Nanobody substitutions against an EthD domain-containing protein

The target is a bacterial EthD domain-containing protein, and the binder is a nanobody of 114 residues.

Target sequence: MAKSLLIALTSPASANSVEDFTTWYEETHIPEIRAVIPSVTEVSRYVLASVGNAGNDLPRFLAVYEIDDADPTAAEAALGAAMGAGQLTMTAALDGTVNPPVLQFFRGI

Starting nanobody: QVQLVESGGGLVQVGGSLRLSCVVSGSIFSKMVAGWYRQAPGKRREMVADIYSDGVTKYAGSVKGRFTISRDNAKKTSYLQMNNVKPEDTGVYYCRLSNWVSYWGQGTQVTVSS

Modelled complex:
């Protein structure tokens, strides 16, 4: 069991963007997150099983980053700093408006 | 700190052309979305164009085919080429630099005269 987690709920900009979104996520986004949070040990990806999430037809994806640190405070600060400094590459395939990203850190219990 | 400076605004005749520039300091420009927004009097600020780090562009329907956004990462500069301008293109044009956080310029006036 991981000591803490970062979860990220995201949607592609459209149904037609899923391939570009997935490529960006796996080949660019996850490596950049791992560089910002070196304590990440595993990353797993999931798609929302139910249809019509959030009142629209956009797919919804979950990324789970397992963190080998019981206190995610430093990781959260590092991620916030990276976002503010423009260190994370963005894609046109990510929806930022209709079904915007949700990022949350969790401690193990 | 991040600063965005627009230039190139002014008066332009209907059907004419104008090129706006936005020079950015204090950020990692190459990874961020560069954009142009506009606001006509009494209206909300609206998107005109965005360009992503990989060169993908998005345009408002009202300007597609007439306006072109581009970027020069070495100069930390974005450009809006405005061709075949119409009276409805009149407004204050703001450059935007965004990722998870947005930065805005102070705006440059574009006035399309008939």
């Amino acid at each position: 069991m991981a000591k803490s987690l970062l979860i990220a709920l995201t949607s592609p900009a459209s149904a037609n963007s899923v391939e570009d979104f997935t490529t960006w996520y796996e080949e660019t986004h996850i490596p950049e997150i791992r560089a910002v949070i070196p304590s990440v040990t595993e990353v797993s990806r999931y798609v929302l099983a139910s249809v019509g999430n959030a009142g629209n037809d956009l797919p919804r994806f979950l990324a789970v980053y397992e963190i080998d640190d019981a206190d995610p405070t430093a990781a959260e600060a590092a991620l916030g700093a990276a976002m503010g400094a423009g260190q994370l590459t963005m894609t046109a395939a990510l929806d930022g408006t209709v079904n915007p990203p949700v990022l949350q850190f969790f401690r193990g219990i | 700190q991040v600063q965005l400076v627009e230039s190139g605004g002014g008066l332009v005749q209907v059907g004419g052309s104008l090129r706006l520039s936005c020079v950015v300091s204090g950020s990692i420009f190459s990874k961020m979305v560069a954009g142009w927004y506009r606001q006509a009097p009494g209206k909300r600020r609206e998107m005109v164009a965005d360009i992503y780090s990989d060169g993908v562009t998005k345009y408002a329907g009202s300007v597609k085919g007439r306006f072109t956004i581009s970027r020069d990462n070495a100069k930390k500069t974005s450009y809006l080429q405005m061709n075949n301008v119409k009276p409805e293109d009149t407004g204050v044009y703001y450059c935007r630099l965004s990722n998870w956080v947005s930065y805005w310029g102070q705006g440059t006036q574009v006035t399309v005269s008939s």

The site centers on a helix end, target M83 to A85, and the loop that follows, G86 to A92. At the start, the nanobody's CDR1 meets target G86, Q87 and M90, along with E32 from another helix. CDR2 lies against target T91 and A92, while CDR3 reaches M83, G84, L88, M90 and P101. Numbering is sequential along each chain and follows no antibody scheme.

All structures and binding changes here come from computation, and none has been checked by measurement. Each trial makes one substitution in the parent sequence, meaning the best nanobody so far, and is compared with it.

Trial 1. What does N99F do in CDR3? Prediction: the variant binds more weakly. Binder N99 hydrogen-bonds to the backbone of target L88 and rests against M90. Phenylalanine has no side-chain group to make that bond and needs more room, either of which may matter. The variant has no reliable modelled placement, so its own contacts are unknown.

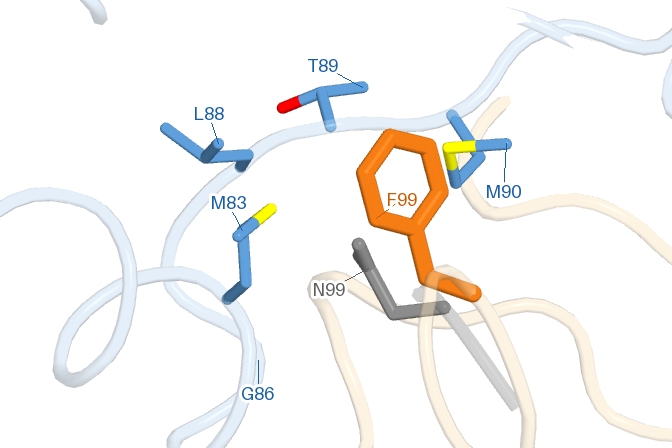
N99F laid onto the parent's pose near target M83, L88 and M90, with the old side chain gray, the new one orange and target residues blue. Throughout, dashed lines are the polar contacts of just the one model drawn; a bond that most other predictions lack is treated as absent in the text.

Trial 2. How does W100R, also in CDR3, fare? Prediction: affinity falls. Binder W100 sits among the nonpolar target residues M83, L88, M90 and P101. No dependable complex emerges with arginine, whose charge would probably be costly to bury in such greasy surroundings.

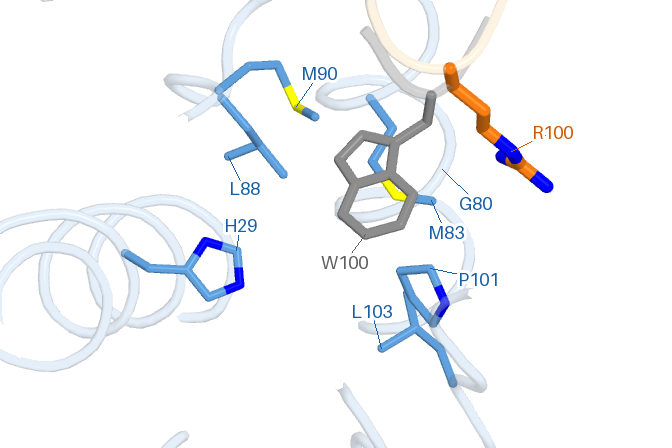
W100R with target H29, M83, L88, M90 and P101.

Trial 3. What follows from Y52L in CDR2? Prediction: the design ranks lower. The ring of binder Y52 lies against target T91 and A92. Leucine is hydrophobic but shorter and branched, and may cover this stretch of loop less well. Its position on the target is left uncertain.

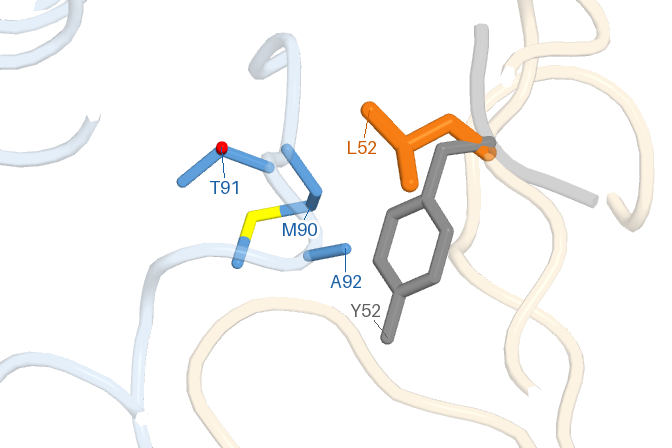
Y52L beside target M90, T91 and A92.

Trial 4. What happens with W100S? Prediction: binding is weaker, and the complex cannot be modelled with confidence. A small polar serine would likely leave empty most of the space that binder W100 fills between target M83, L88, M90 and P101.

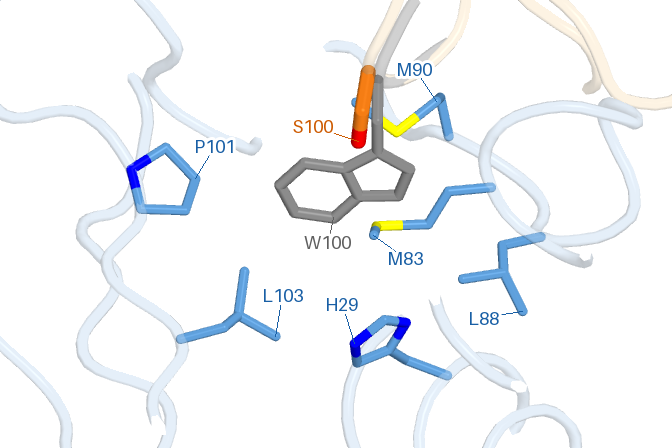
W100S laid onto the parent's pose, with target M83, L88, M90 and P101.

Trial 5. How does N99E compare with the parent sequence? Prediction: it ranks lower, with no trustworthy binding arrangement. Glutamate is polar, but it is longer than asparagine, negatively charged and unable to donate a side-chain hydrogen bond. It may therefore be a poor partner for the backbone of target L88.

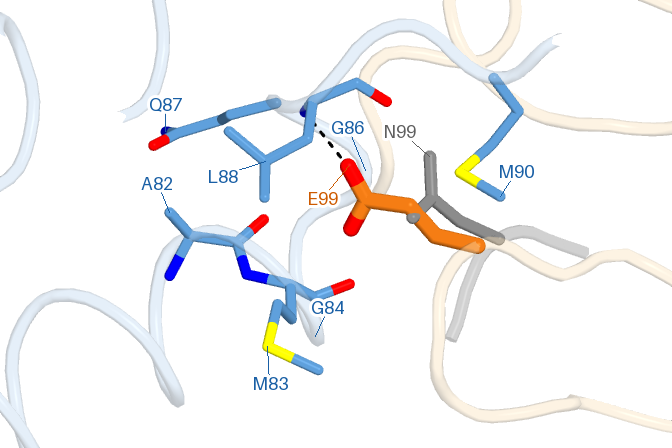
N99E near target M83, G86, Q87, L88 and M90.

Trial 6. What is the effect of S53V in CDR2? Prediction: affinity falls. Binder S53 only grazes target T89 and M90, so there is little contact to lose. Branched valine might crowd the target loop or strain CDR2, though the variant's placement is too uncertain to tell.

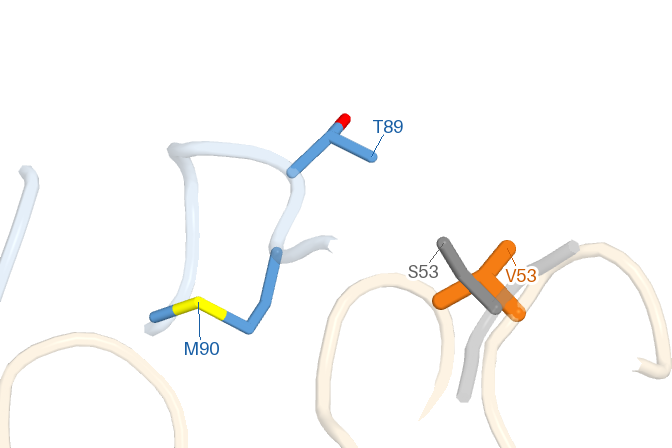
S53V beside target T89 and M90.

Trial 7. Where does Y52I rank? Prediction: lower than the parent sequence, again without a settled complex. Like leucine, isoleucine lacks the flat face that binder Y52 presents to target T91 and A92. Hydrophobicity alone appears insufficient here.

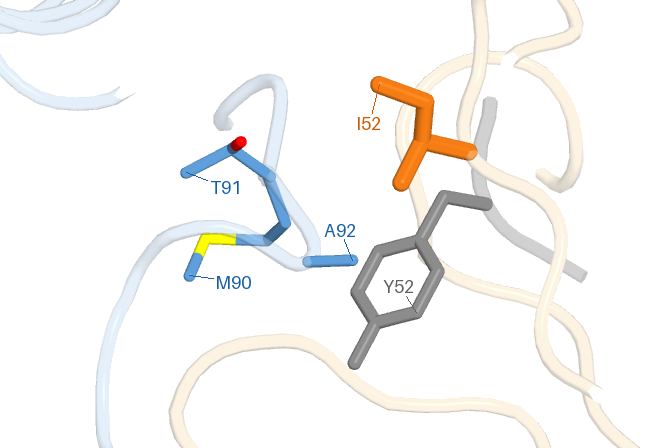
Y52I with target M90, T91 and A92.

Trial 8. And Y52Q? Prediction: this variant binds more weakly. Glutamine can form hydrogen bonds, but it is flexible and has no ring to lay against target T91 and A92. No clear docking emerges, and the trials at this position together suggest a need for an aromatic surface. The starting nanobody is still the parent sequence.

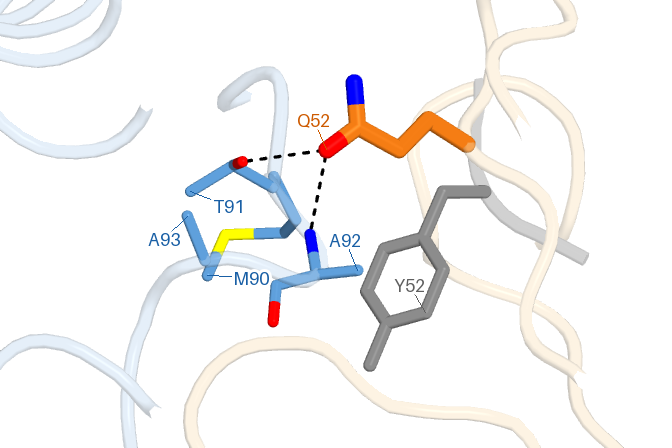
Y52Q alongside target M90, T91, A92 and A93.

Trial 9. What does W100F do? Prediction: the nanobody binds more tightly. Binder F100 keeps tryptophan's contacts with target M83 and P101, gives up L88 and M90, and reaches T10, W24, H29, L94 and L103. The smaller ring seems to settle further into a largely hydrophobic pocket while retaining the nonpolar bulk that serine and arginine cannot supply. Binder N99 shifts its packing from target M90 to M83 and L88, and binder I28 leaves target Q87. W100F is carried forward.

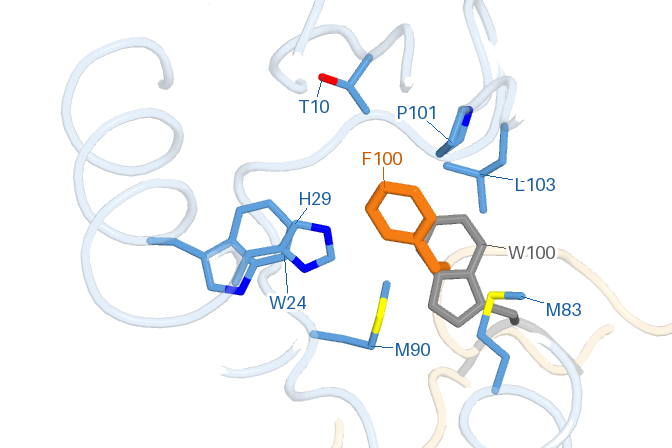
W100F among target T10, W24, H29, M83, P101 and L103.

Trial 10. With F100 in place, how does N99L fare? Prediction: affinity falls sharply, and no credible complex is found. Binder N99 now touches target M83, G86 and L88 and hydrogen-bonds to the backbone of Q87 and L88. Leucine is similar in size but has no polar group. Taken with phenylalanine and glutamate, this suggests that the position suits a compact, neutral amide.

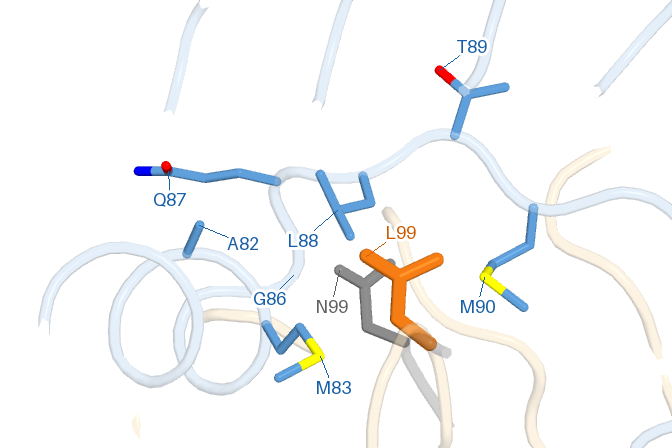
N99L laid onto the parent's pose, near target M83, G86, Q87 and L88.

Trial 11. What comes of K31R in CDR1? Prediction: affinity is about the same. In this parent sequence, binder K31 rests only against target G86. Arginine keeps that contact and the positive charge, and adds packing on Q87 and a hydrogen bond to its backbone. The contacts do not explain why these additions bring no gain. K31 stays.

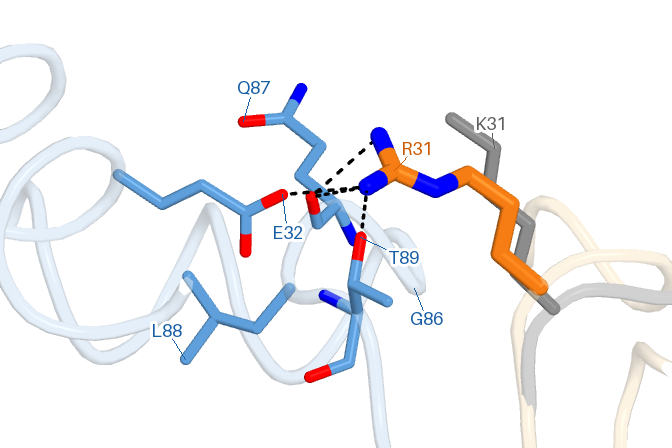
K31R with target E32, G86 and Q87.

Trial 12. How does Y52W change the picture? Prediction: the design ranks higher. Binder W52 keeps tyrosine's contacts with target T91 and A92, extends to M90 and hydrogen-bonds to the backbone of T91. Its indole offers both a broad face and an NH donor, which plausibly suits this loop. The gain comes although binder F100 loses touch with target L103. Y52W joins the parent sequence.

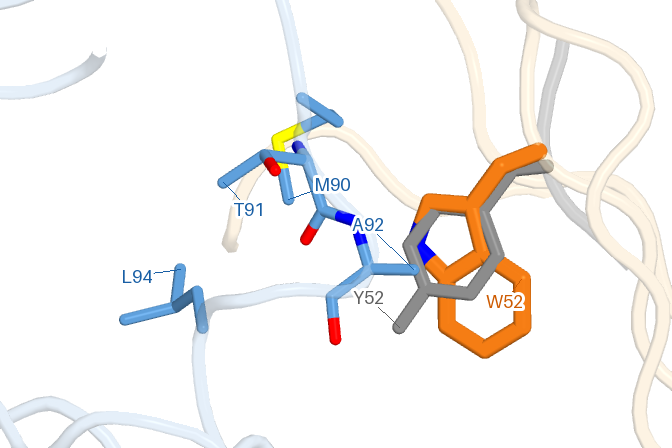
Y52W against target M90, T91 and A92.

Trial 13. What does G26D do in CDR1? Prediction: binding is much weaker, with no well-defined complex. Binder G26 only brushes target G84, so its contacts do not account for so large a drop. Glycine may allow a backbone shape that aspartate disfavors, or there may be no room for a charged side chain beside the target's helix end.

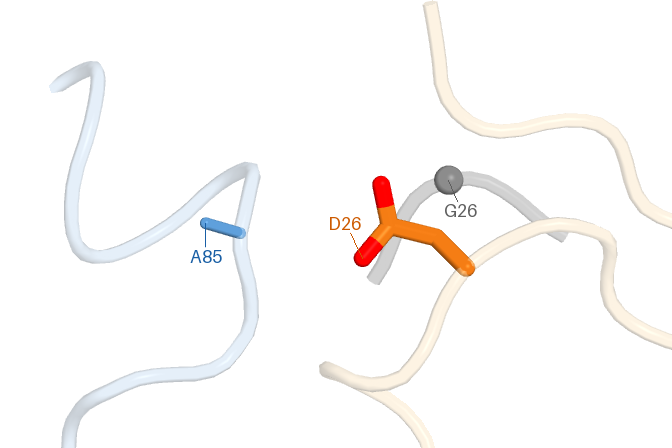
G26D laid onto the parent's pose, beside target A85.

Trial 14. What is the result of Y103W in CDR3? Prediction: affinity rises. Binder Y103 hydrogen-bonds to the backbone of target G84, whereas W103 packs against both M83 and G84. Broader coverage of the helix end may outweigh the lost bond, but other contacts move too. Binder I28 gains target G86, and binder K31 gains T89 and a main-chain hydrogen bond with M90. Binder N99 loses its contacts with target G86 and L88, including the bond to L88. Y103W is kept.

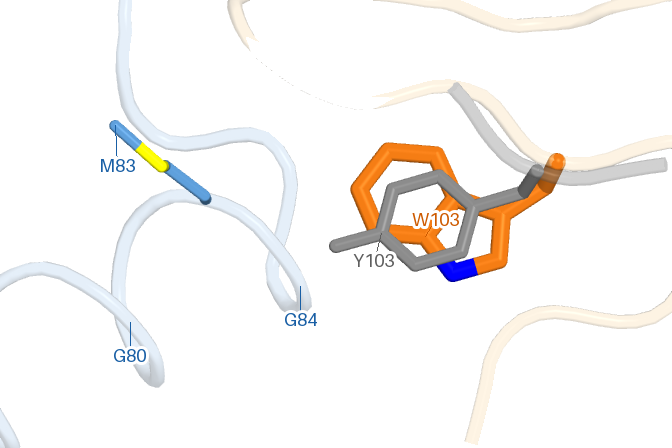
Y103W with target G80, M83 and G84.

Trial 15. How does S53G fare? Prediction: the variant binds more tightly. Binder S53 lies at the edge of contact with target T89 and M90, and G53 makes no persistent contact at all, so no new interaction here explains the gain. Since valine ranks lower than serine and glycine higher, the position may need clearance or backbone freedom. S53G enters the parent sequence.

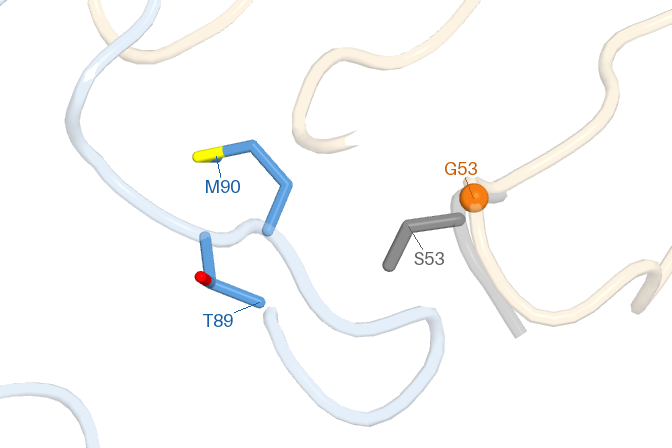
S53G near target T89 and M90.

Trial 16. What happens with W52F? Prediction: it ranks lower. Binder F52 still lies against target T91 and A92, as tyrosine does, but loses tryptophan's contact with M90 and its hydrogen bond to the T91 backbone. A ring seems enough to hold the arrangement, while the indole's reach and donor probably add to it. W52 stays.

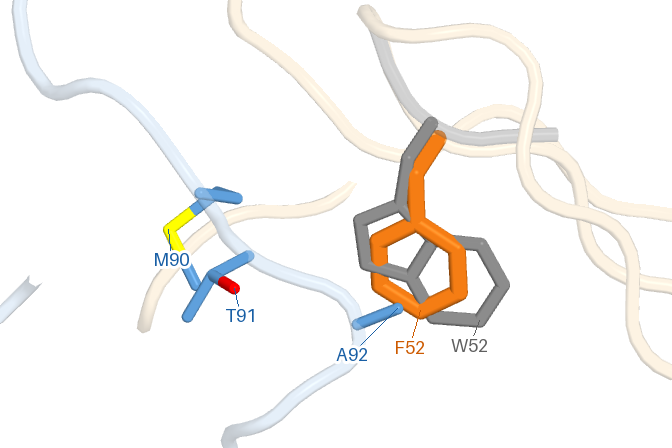
W52F beside target M90, T91 and A92.

Trial 17. What does I28Y do in CDR1? Prediction: affinity is essentially unchanged. Binder I28 makes a main-chain hydrogen bond with target A85 and touches G86. Tyrosine keeps the bond and loses the G86 contact, suggesting that the backbone matters more here than the side chain. I28 is retained.

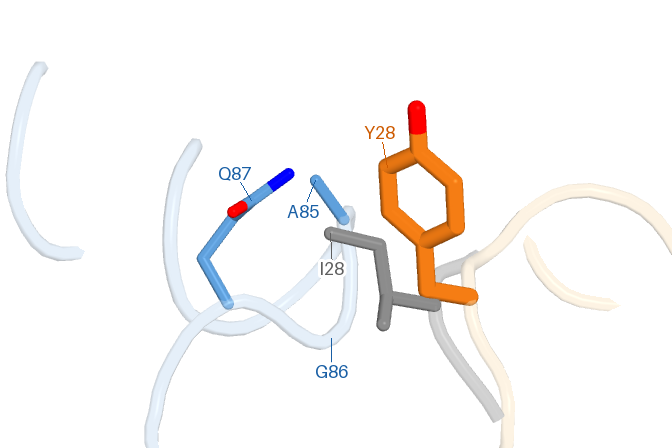
I28Y with target A85, G86 and Q87.

Trial 18. How does K31I compare? Prediction: it binds far more weakly, and its placement is unresolved. Binder K31 now forms a salt bridge with target E32, runs along Q87, L88 and T89, and hydrogen-bonds to the Q87 backbone. Its main chain also pairs with target M90. Short, uncharged isoleucine can make neither the salt bridge nor the side-chain hydrogen bond. Because arginine is tolerated in an earlier parent sequence, length and positive charge are the likely needs. K31 stays.

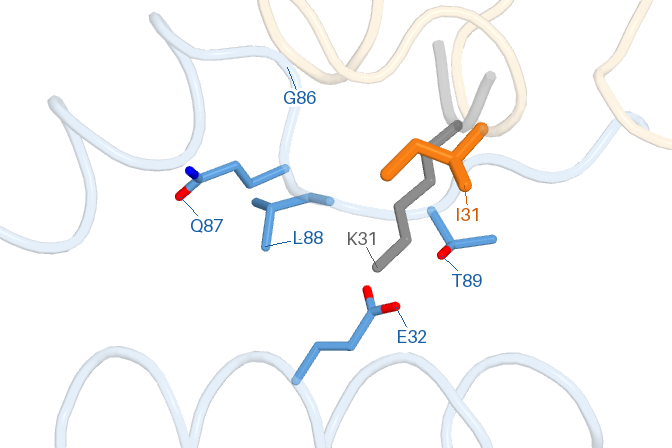
K31I near target E32, Q87, L88 and T89.

The best design overall is the one from trial 15, carrying Y52W, S53G, W100F and Y103W. It is predicted to bind much more tightly than the starting nanobody, and its interface is modelled with confidence.

Final nanobody: QVQLVESGGGLVQVGGSLRLSCVVSGSIFSKMVAGWYRQAPGKRREMVADIWGDGVTKYAGSVKGRFTISRDNAKKTSYLQMNNVKPEDTGVYYCRLSNFVSWWGQGTQVTVSS

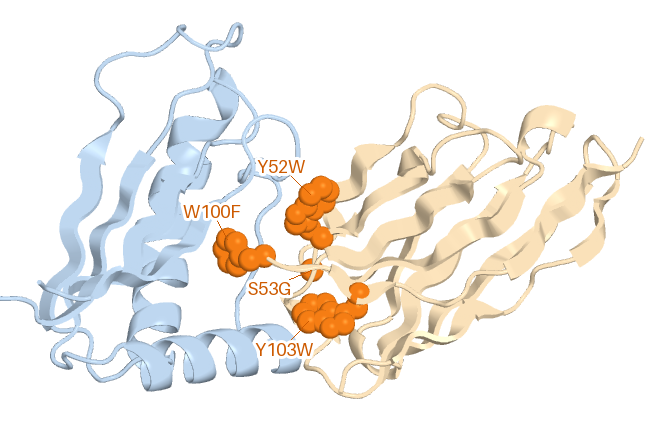
The whole final complex, with the target pale blue, the binder pale orange and the side chains that differ from the start as orange spheres.

What does this target want from a binder? The predictions favor aromatic side chains at three binder positions. Phenylalanine at 100 fills the pocket lined in the final model by target H29, M83, L88, M90, L94, P101 and L103. Tryptophan at 52 covers target M90 to A92 and bonds to the T91 backbone, and tryptophan at 103 covers target M83 and G84.

They also favor polar partners for the target's exposed backbone and nearby charge. Binder 31 suits a long, positive side chain, with lysine reaching target E32 and Q87. Binder 99 suits asparagine, which in the final model bonds to the backbone of target M83. Glycine is preferred at binder 26 and 53, while 28 accepts isoleucine or tyrosine.

The predictions disfavor arginine or serine at binder 100, leucine, isoleucine or glutamine at 52, and valine at 53. They also count against hydrophobic or acidic replacements at 99, with the steepest predicted losses coming from leucine there, aspartate at 26 and isoleucine at 31.